User: What is the target?

Reply: It is a DUF2949 domain-containing protein from Acaryochloridaceae, and the sequence may represent just one domain of it.

User: Here is the target sequence: MSSSLQQKFINFLQNDLAISTAELNVALRRQDPSLGQLHMVLWQHGLISLNQLNSAFEWLEREASNPLEVQVA

And here is the starting binder, an antibody Fv: VH: QVQLVESGGGVVQPGRSLRLSCAASGFTFSDHLMHWVRQAPGKGLEWVALIQNDGSEKYYADSVKGRFTISRDNSKNTVYLQVNTLRAEDTALYYCARVGLDPGGPPIIAFKYWGQGTLVTVSS VL: QSVLTQPPSVSAAPGQMVTISCSGSSSSSGYYIISWYQHLPGTAPKLLIYDNNKRPSGIPDRFSGSKSGTSVTLGITGLQTGDEADYYCGTFRRRTTLWVFGGGTKLTVL

The predicted pose of the binder on its target:
Amino acid sequence: MSSSLQQKFINFLQNDLAISTAELNVALRRQDPSLGQLHMVLWQHGLISLNQLNSAFEWLEREASNPLEVQVA
Amino acid sequence: QVQLVESGGGVVQPGRSLRLSCAASGFTFSDHLMHWVRQAPGKGLEWVALIQNDGSEKYYADSVKGRFTISRDNSKNTVYLQVNTLRAEDTALYYCARVGLDPGGPPIIAFKYWGQGTLVTVSS
Amino acid sequence: QSVLTQPPSVSAAPGQMVTISCSGSSSSSGYYIISWYQHLPGTAPKLLIYDNNKRPSGIPDRFSGSKSGTSVTLGITGLQTGDEADYYCGTFRRRTTLWVFGGGTKLTVL
């Protein structure tokens, strides 16, 4: 996941799913955090609903299909 | 130390009900989704149900929808599985489980913690 | 029906190596993130590998995971008789709340 895509995903979580900085930090303060799994960590902690989790999956699929944003090795 | 201890299994007739319990300790119970996973004799592992940390969302495998109800009491650090309208195919060892999201640890999105299981036998 | 396919059995002699494959349906566009479990019947499953290739603390490095294309593989080197068990891959299914397991692989150490 590119650093541009990673920042866009964090913005999506905060702006569209209304995740607070404190809630996001629950996922980010981990040893070896995975930015591509932030939504799974948030869900497994009960900080987002299943509908919000599915919205995050849909966002990632849509953004990964964008030719300008896909710079993954 | 994380511990999960199931209880409430037993031998029951088809169509009857049981309430399984899983007592949790060694972590902040209300921070975590909890899961039930079962294994029937001679079969593989089957995920059964999950419940969100505040109990607001519950999800079930198709094999148990409408018959099983998961619940939790965060004041008692306990998750429950009400198993109703039991069938012979529900005979299984029932585990409660949690993913490995420990404070400050790596994000282990996998069932790191399991209880010993409680046996449900459905027989005539 | 299982989304994850595993061989029903594998075998090898003590000291040898085996691999156990786990493959998903091509009908999903998903990125499978696979975990592996060792299971002796009547006991709790034990997590061996998470995130395709990572070991939790306490798992010896004779257990390894790898992903190549659509295939995810558990490798076990230096086989011991105590490695005889059932092995399951598992994943979270996309667009469902289902955790799914493969059908399991029985490892026999001859």

Where does it sit?

Reply: It is modelled on a largely helical surface that includes the target's M40, W43, Q44, H45, L50 and F57, with an adjoining loop bearing R30 and Q31. Numbering runs sequentially along each chain, not by an antibody scheme. Binder residues are marked VH or VL, and unmarked residues are the target's. All the structures and effects on binding here come from computation, not experiment.

User: In the first trial, the change is VH L33N. This CDR-H1 leucine rests against W43 and Q44, and its backbone hydrogen-bonds to that of Q44. Should the change be avoided?

Reply: Yes, predicted binding drops sharply, and the variant cannot be placed with confidence. Asparagine's short polar side chain may give up leucine's packing without reaching a hydrogen-bond partner in return.

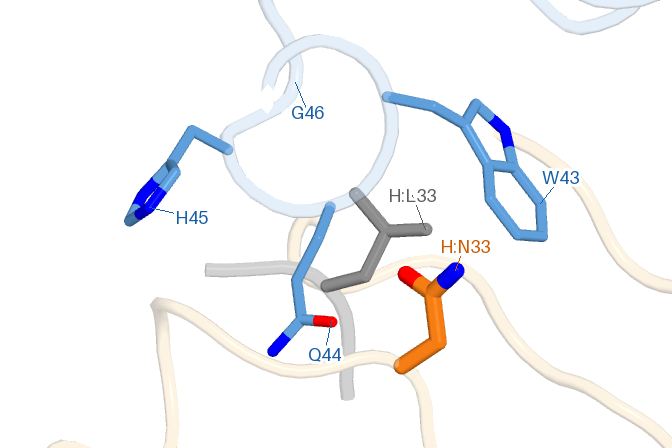
VH L33N beside target W43, Q44, H45 and G46, with the old side chain gray, the new one orange and target residues blue. Here and below, any dashes link polar atoms that lie close in one sampled model; the description keeps to bonds found in a majority of the models.

User: VH G104, in CDR-H3, shares a backbone hydrogen bond with Q31. What is the expected affinity change for VH G104F?

Reply: A decrease is expected. The phenylalanine finds no lasting partner, and VH L101 and VH G105 lose their contacts with R30, though a little new packing appears elsewhere. Glycine probably permits a loop shape that a bulky residue disturbs.

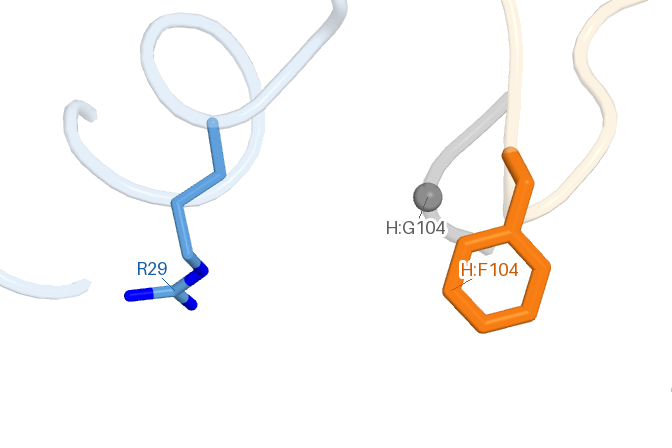
VH G104F, shown with target R29.

User: VH V99, also in CDR-H3, lies against Q44. Is VH V99Q neutral as far as binding goes?

Reply: No, it is predicted to be highly detrimental, and no reliable arrangement of the complex emerges. A compact valine may fit a space that cannot accommodate a longer, polar side chain.

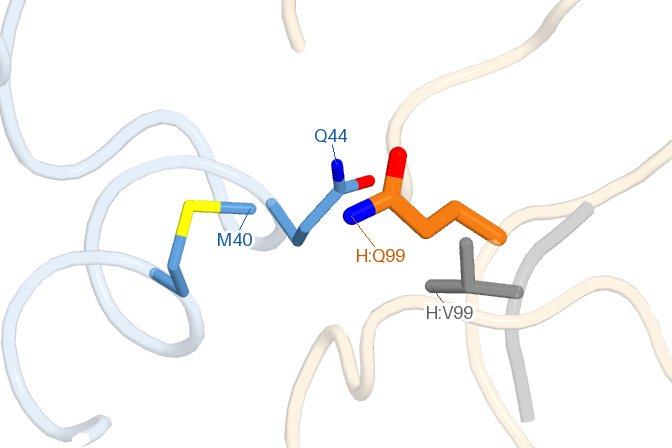
VH V99Q laid onto the baseline's pose, near target M40 and Q44.

User: In CDR-H2, VH E57 touches S49 and hydrogen-bonds to the backbone of target L50. What does VH E57Y do to the strength of the complex?

Reply: It weakens the modelled complex greatly, leaving the binder's position uncertain. A carboxylate is well suited to accepting a bond from a backbone NH at the start of a helix, and tyrosine probably cannot reproduce that geometry.

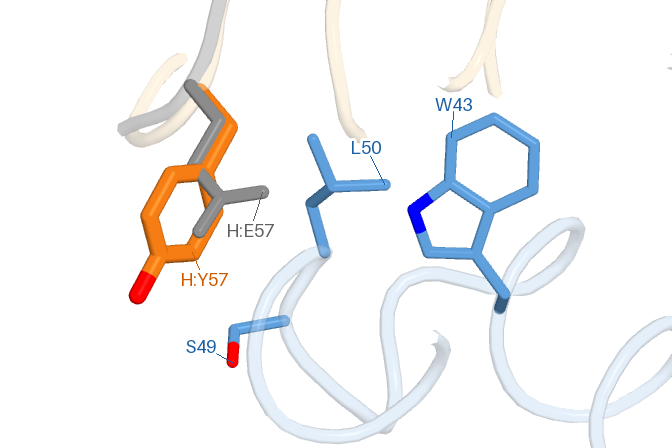
VH E57Y laid onto the baseline's pose, near target W43, S49 and L50.

User: VH P106 sits against Q31 from CDR-H3. Tell me plainly whether VH P106G helps or harms binding.

Reply: It harms predicted binding severely, and no dependable pose is found. Proline's ring both supplies a packing surface and restrains the backbone, so losing it may loosen the whole loop.

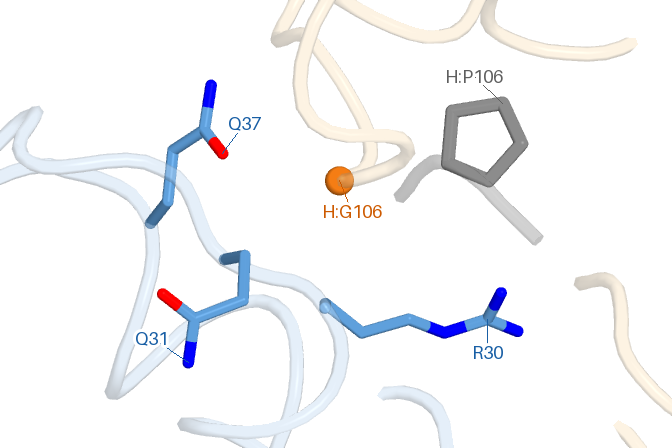
VH P106G with target R30, Q31 and Q37.

User: VH N53, in CDR-H2, hydrogen-bonds to the H45 backbone and touches G46. Claim: VH N53Q and the baseline bind about equally. True or false?

Reply: False; the variant is predicted to bind worse. The glutamine bonds to the backbone of Q44 instead, while VH D31 and VH L33 lose their backbone hydrogen bonds to H45 and Q44. The extra methylene seems to push this network out of register.

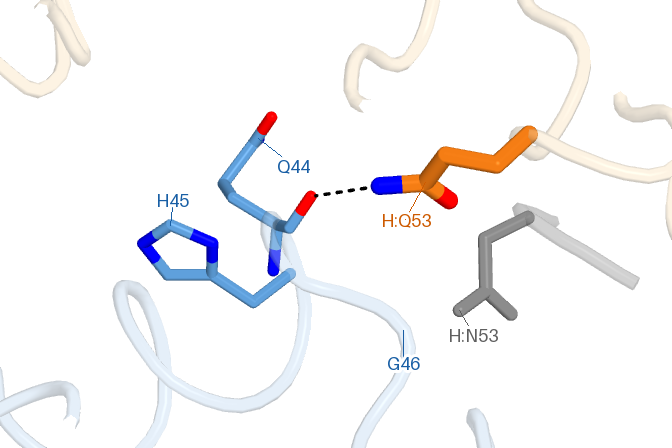
VH N53Q with target Q44, H45 and G46.

User: VH L101 in CDR-H3 nestles among R30, V41, Q44 and H45. Should VH L101A be avoided?

Reply: Yes, computed binding falls steeply, with no trustworthy placement of the binder. Alanine probably leaves a gap where leucine fills the space between the target's helix and loop.

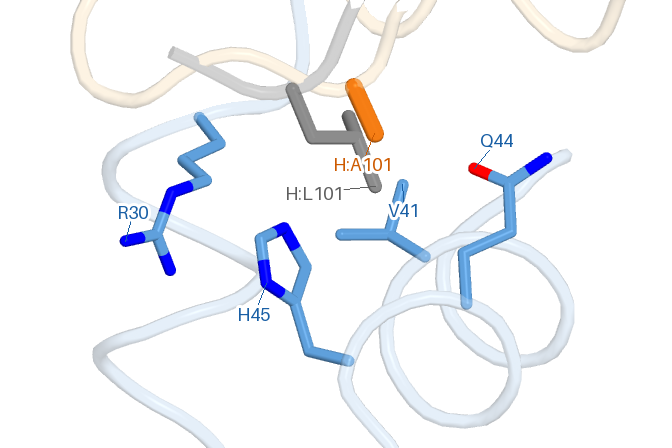
VH L101A with target R30, V41, Q44 and H45.

User: VL F92, in CDR-L3, contacts M40, W43, L53 and F57. What affinity change is expected for VL F92V?

Reply: A large predicted decrease, and the pose is unresolved. Those target residues form a broad hydrophobic patch, which an aromatic ring can span and valine is probably too small to cover.

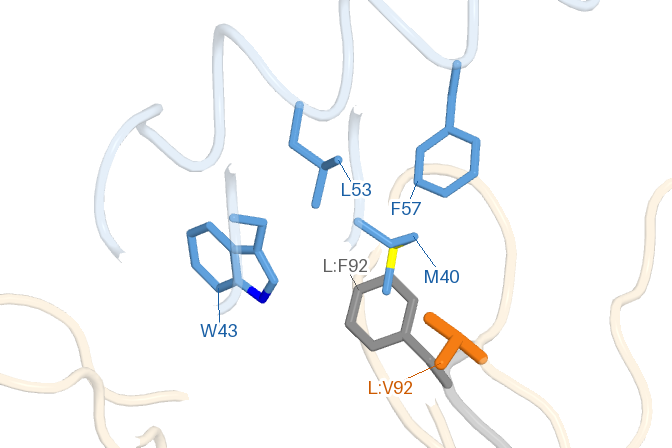
VL F92V with target M40, W43, L53 and F57.

User: VL I33, in CDR-L1, touches Q37. Is VL I33Y a neutral change?

Reply: No, it is predicted to be beneficial, and it becomes part of the baseline. The tyrosine hydrogen-bonds to the G36 backbone and lies against G36, M40 and F57. VL Y32 also meets F57 and VH P107 engages Q37, although some CDR-H3 contacts with R30 and V41 go. The likely gain is a ring that covers more of the hydrophobic patch, anchored by its hydroxyl.

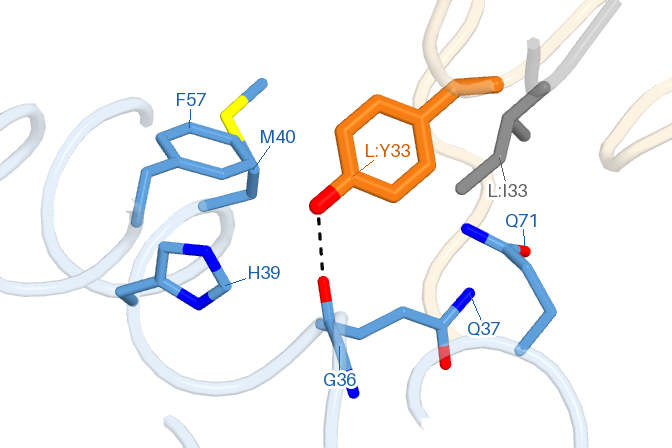
VL I33Y with target G36, Q37, H39, M40, F57 and Q71.

User: VH E57 still touches S49 and bonds to the backbone of target L50. What does VH E57I do to the complex?

Reply: It weakens it greatly in the prediction. The isoleucine makes no consistent contact, the binder shifts, and VH L101 leaves H45 while VL T97 picks up W43 and target L50. Isoleucine's side chain cannot hydrogen-bond, so together with the tyrosine result this suggests that the carboxylate helps hold the binder in place.

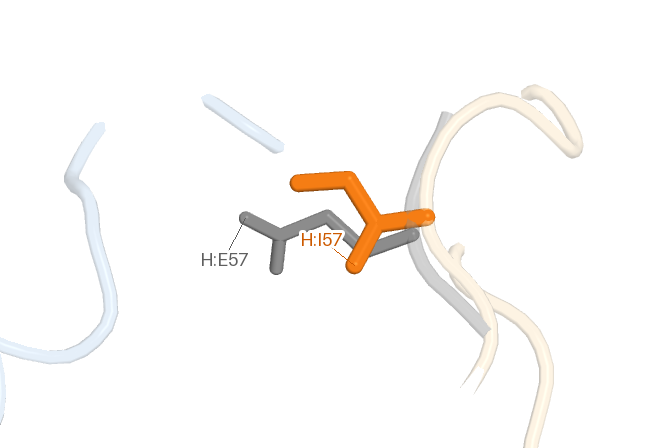
VH E57I, with the old binder laid onto the new pose and no target residue near enough to draw.

User: VH D31, in CDR-H1, hydrogen-bonds to H45 through its own backbone. Plainly, does VH D31H help or harm?

Reply: Neither, really; predicted binding is about the same, and the baseline keeps aspartate. Histidine retains the backbone bond, which probably explains the tolerance. Elsewhere, VH N53 loses its bond to H45 and VL W99 gains contact with M40.

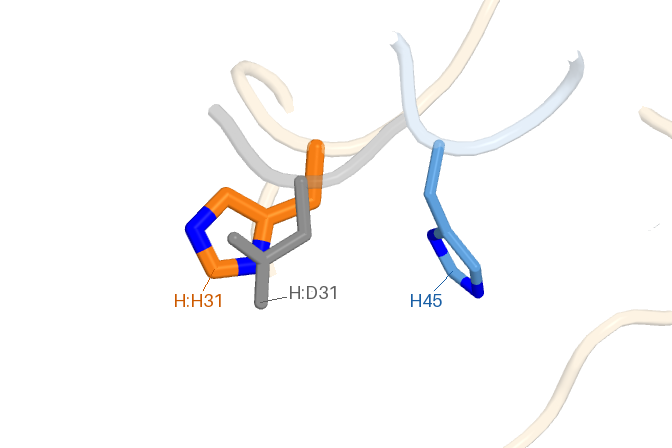
VH D31H beside target H45.

User: Back at VH P106, which rests on Q31, my claim is that VH P106T binds about as well as the baseline. True or false?

Reply: False; it is predicted to bind far worse, and its position on the target is unsettled. Threonine has a side chain to offer, yet fares poorly just as glycine does, which points to proline's ring and its backbone restraint.

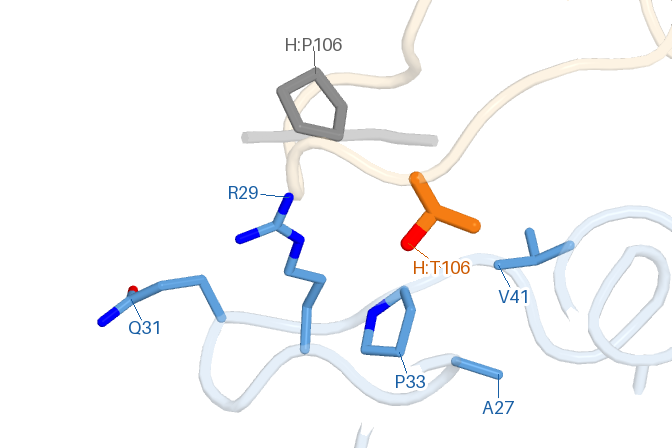
VH P106T with target A27, R29, Q31, P33 and V41.

User: VL Y33 bonds to the G36 backbone and lies against G36, M40 and F57. Should VL Y33D be avoided?

Reply: Yes, modelled binding drops a long way. The aspartate holds no stable contact, and neighbouring VL Y32 lets go of F57 and E61, bonding to Q37 instead. A short, charged side chain is probably a poor match for this hydrophobic surface, and it cannot replace the hydroxyl as a donor to the backbone.

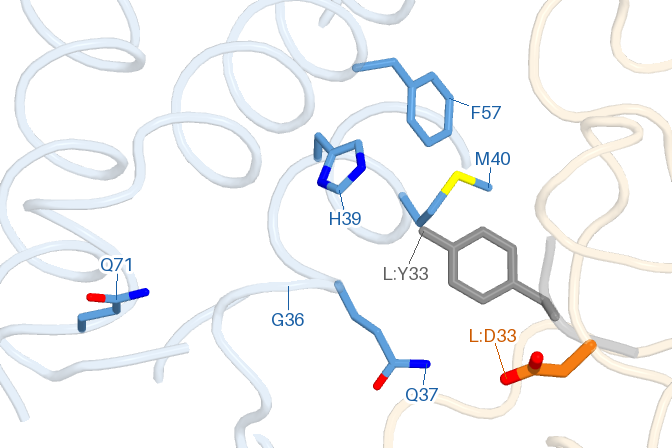
VL Y33D with target G36, Q37, H39, M40, F57 and Q71.

User: VL F92 still covers M40, W43, L53 and F57. What is the expected affinity change for VL F92I?

Reply: A decrease is predicted. The isoleucine only grazes M40 and Q44, and VL Y33 loses both its bond to G36 and its contact with F57. New contacts elsewhere do not compensate. As with valine, hydrophobicity alone seems insufficient; the ring may also support the neighbouring tyrosine's position.

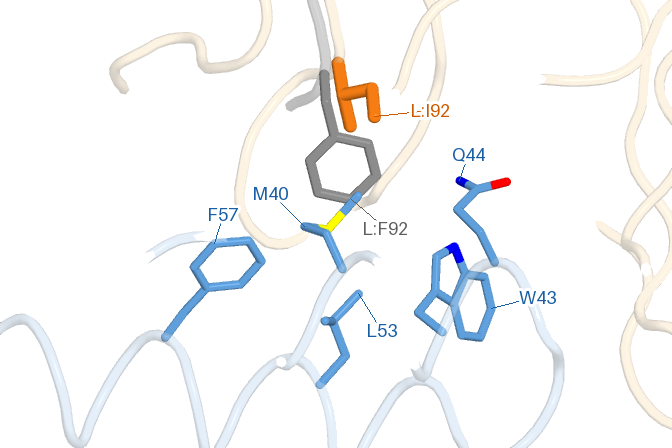
VL F92I with target M40, W43, Q44, L53 and F57.

User: VH L33 lies against W43 and Q44, with a backbone bond to Q44. Is VH L33Q neutral for binding?

Reply: No, the prediction is an improvement, and the change joins VL I33Y in the baseline. Glutamine keeps those contacts and adds a hydrogen bond to the W43 backbone, while VH I109 gains contact with Q37. Being one methylene longer than asparagine, it can apparently pack and still bring its amide to a partner.

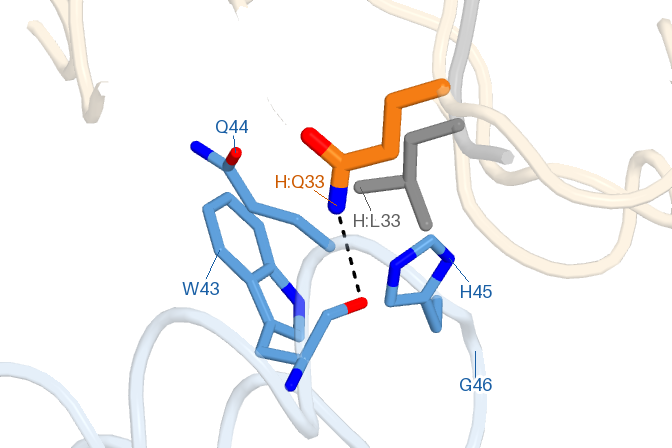
VH L33Q with target W43, Q44, H45 and G46.

User: VH Q33 now touches W43 and Q44 and bonds to both their backbones. What does VH Q33S do to the strength of the complex?

Reply: It greatly weakens the computed complex. Serine hydrogen-bonds to Q44 but loses the packing and the bonds to the target's backbone, even though VH Q52 and VH Y59 gain contact with W43. Alongside asparagine, this suggests that a polar group here needs enough side chain behind it to fill the space.

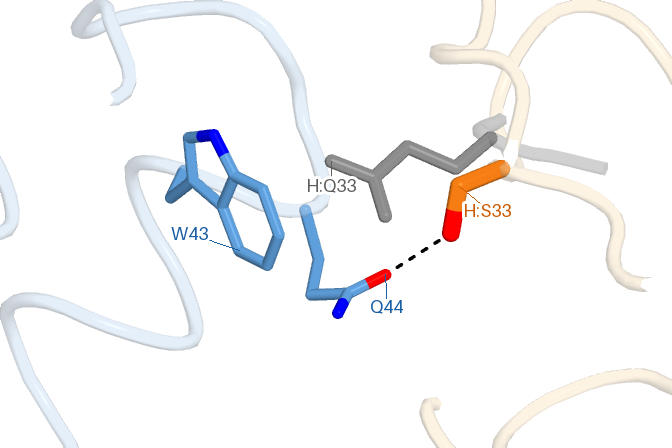
VH Q33S with target W43 and Q44.

User: VL L98, in CDR-L3, touches target L50. Tell me plainly whether VL L98I helps or harms.

Reply: Neither; predicted binding is essentially unchanged, so leucine stays. The isoleucine has no persistent target contact, while VH Q33 gains a hydrogen bond to Q44. The leucine contact may be peripheral, or the two effects may offset each other.

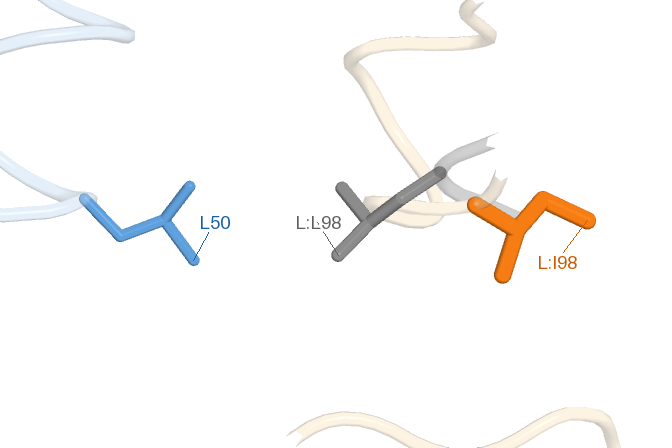
VL L98I beside target L50.

User: Which design comes out best overall?

Reply: The one carrying VL I33Y and VH L33Q. It is predicted to bind far better than the starting design, with a confidently modelled interface. Its sequence is: VH: QVQLVESGGGVVQPGRSLRLSCAASGFTFSDHQMHWVRQAPGKGLEWVALIQNDGSEKYYADSVKGRFTISRDNSKNTVYLQVNTLRAEDTALYYCARVGLDPGGPPIIAFKYWGQGTLVTVSS VL: QSVLTQPPSVSAAPGQMVTISCSGSSSSSGYYYISWYQHLPGTAPKLLIYDNNKRPSGIPDRFSGSKSGTSVTLGITGLQTGDEADYYCGTFRRRTTLWVFGGGTKLTVL

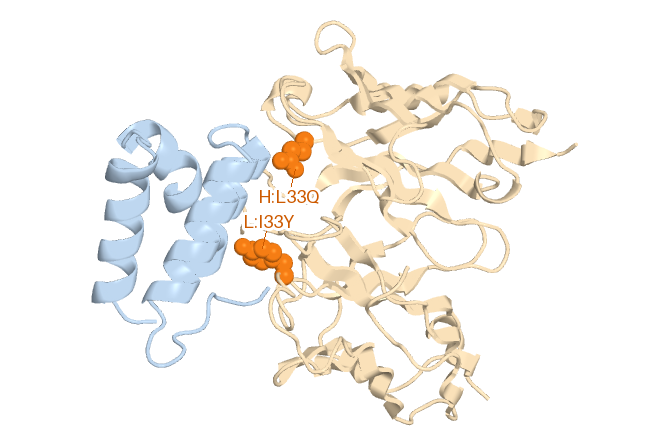
The final complex, with the target pale blue, the binder pale orange and the side chains that differ from the start as orange spheres.

User: So what does this target want from a binder?

Reply: The predictions favor aromatic cover for the hydrophobic patch: phenylalanine at VL 92 over M40, W43, L53 and F57, and tyrosine at VL 33, whose hydroxyl also reaches the G36 backbone.

They also favor polar side chains of the right length for the target's exposed backbone: glutamine at VH 33 for W43, asparagine at VH 53 for H45, and glutamate at VH 57 for target L50. In CDR-H3, they favor valine at VH 99 and leucine at VH 101 against Q44, with VH G104 and VH P106 preserving the loop beside Q31.

VH 31 and VL 98 each tolerate the substitution tried. The changes to avoid, on these predictions, are shrinking the packing residues, putting a short polar residue at position 33 of either chain, lengthening VH V99 or VH N53, removing the VH E57 carboxylate, and replacing that glycine or proline in CDR-H3.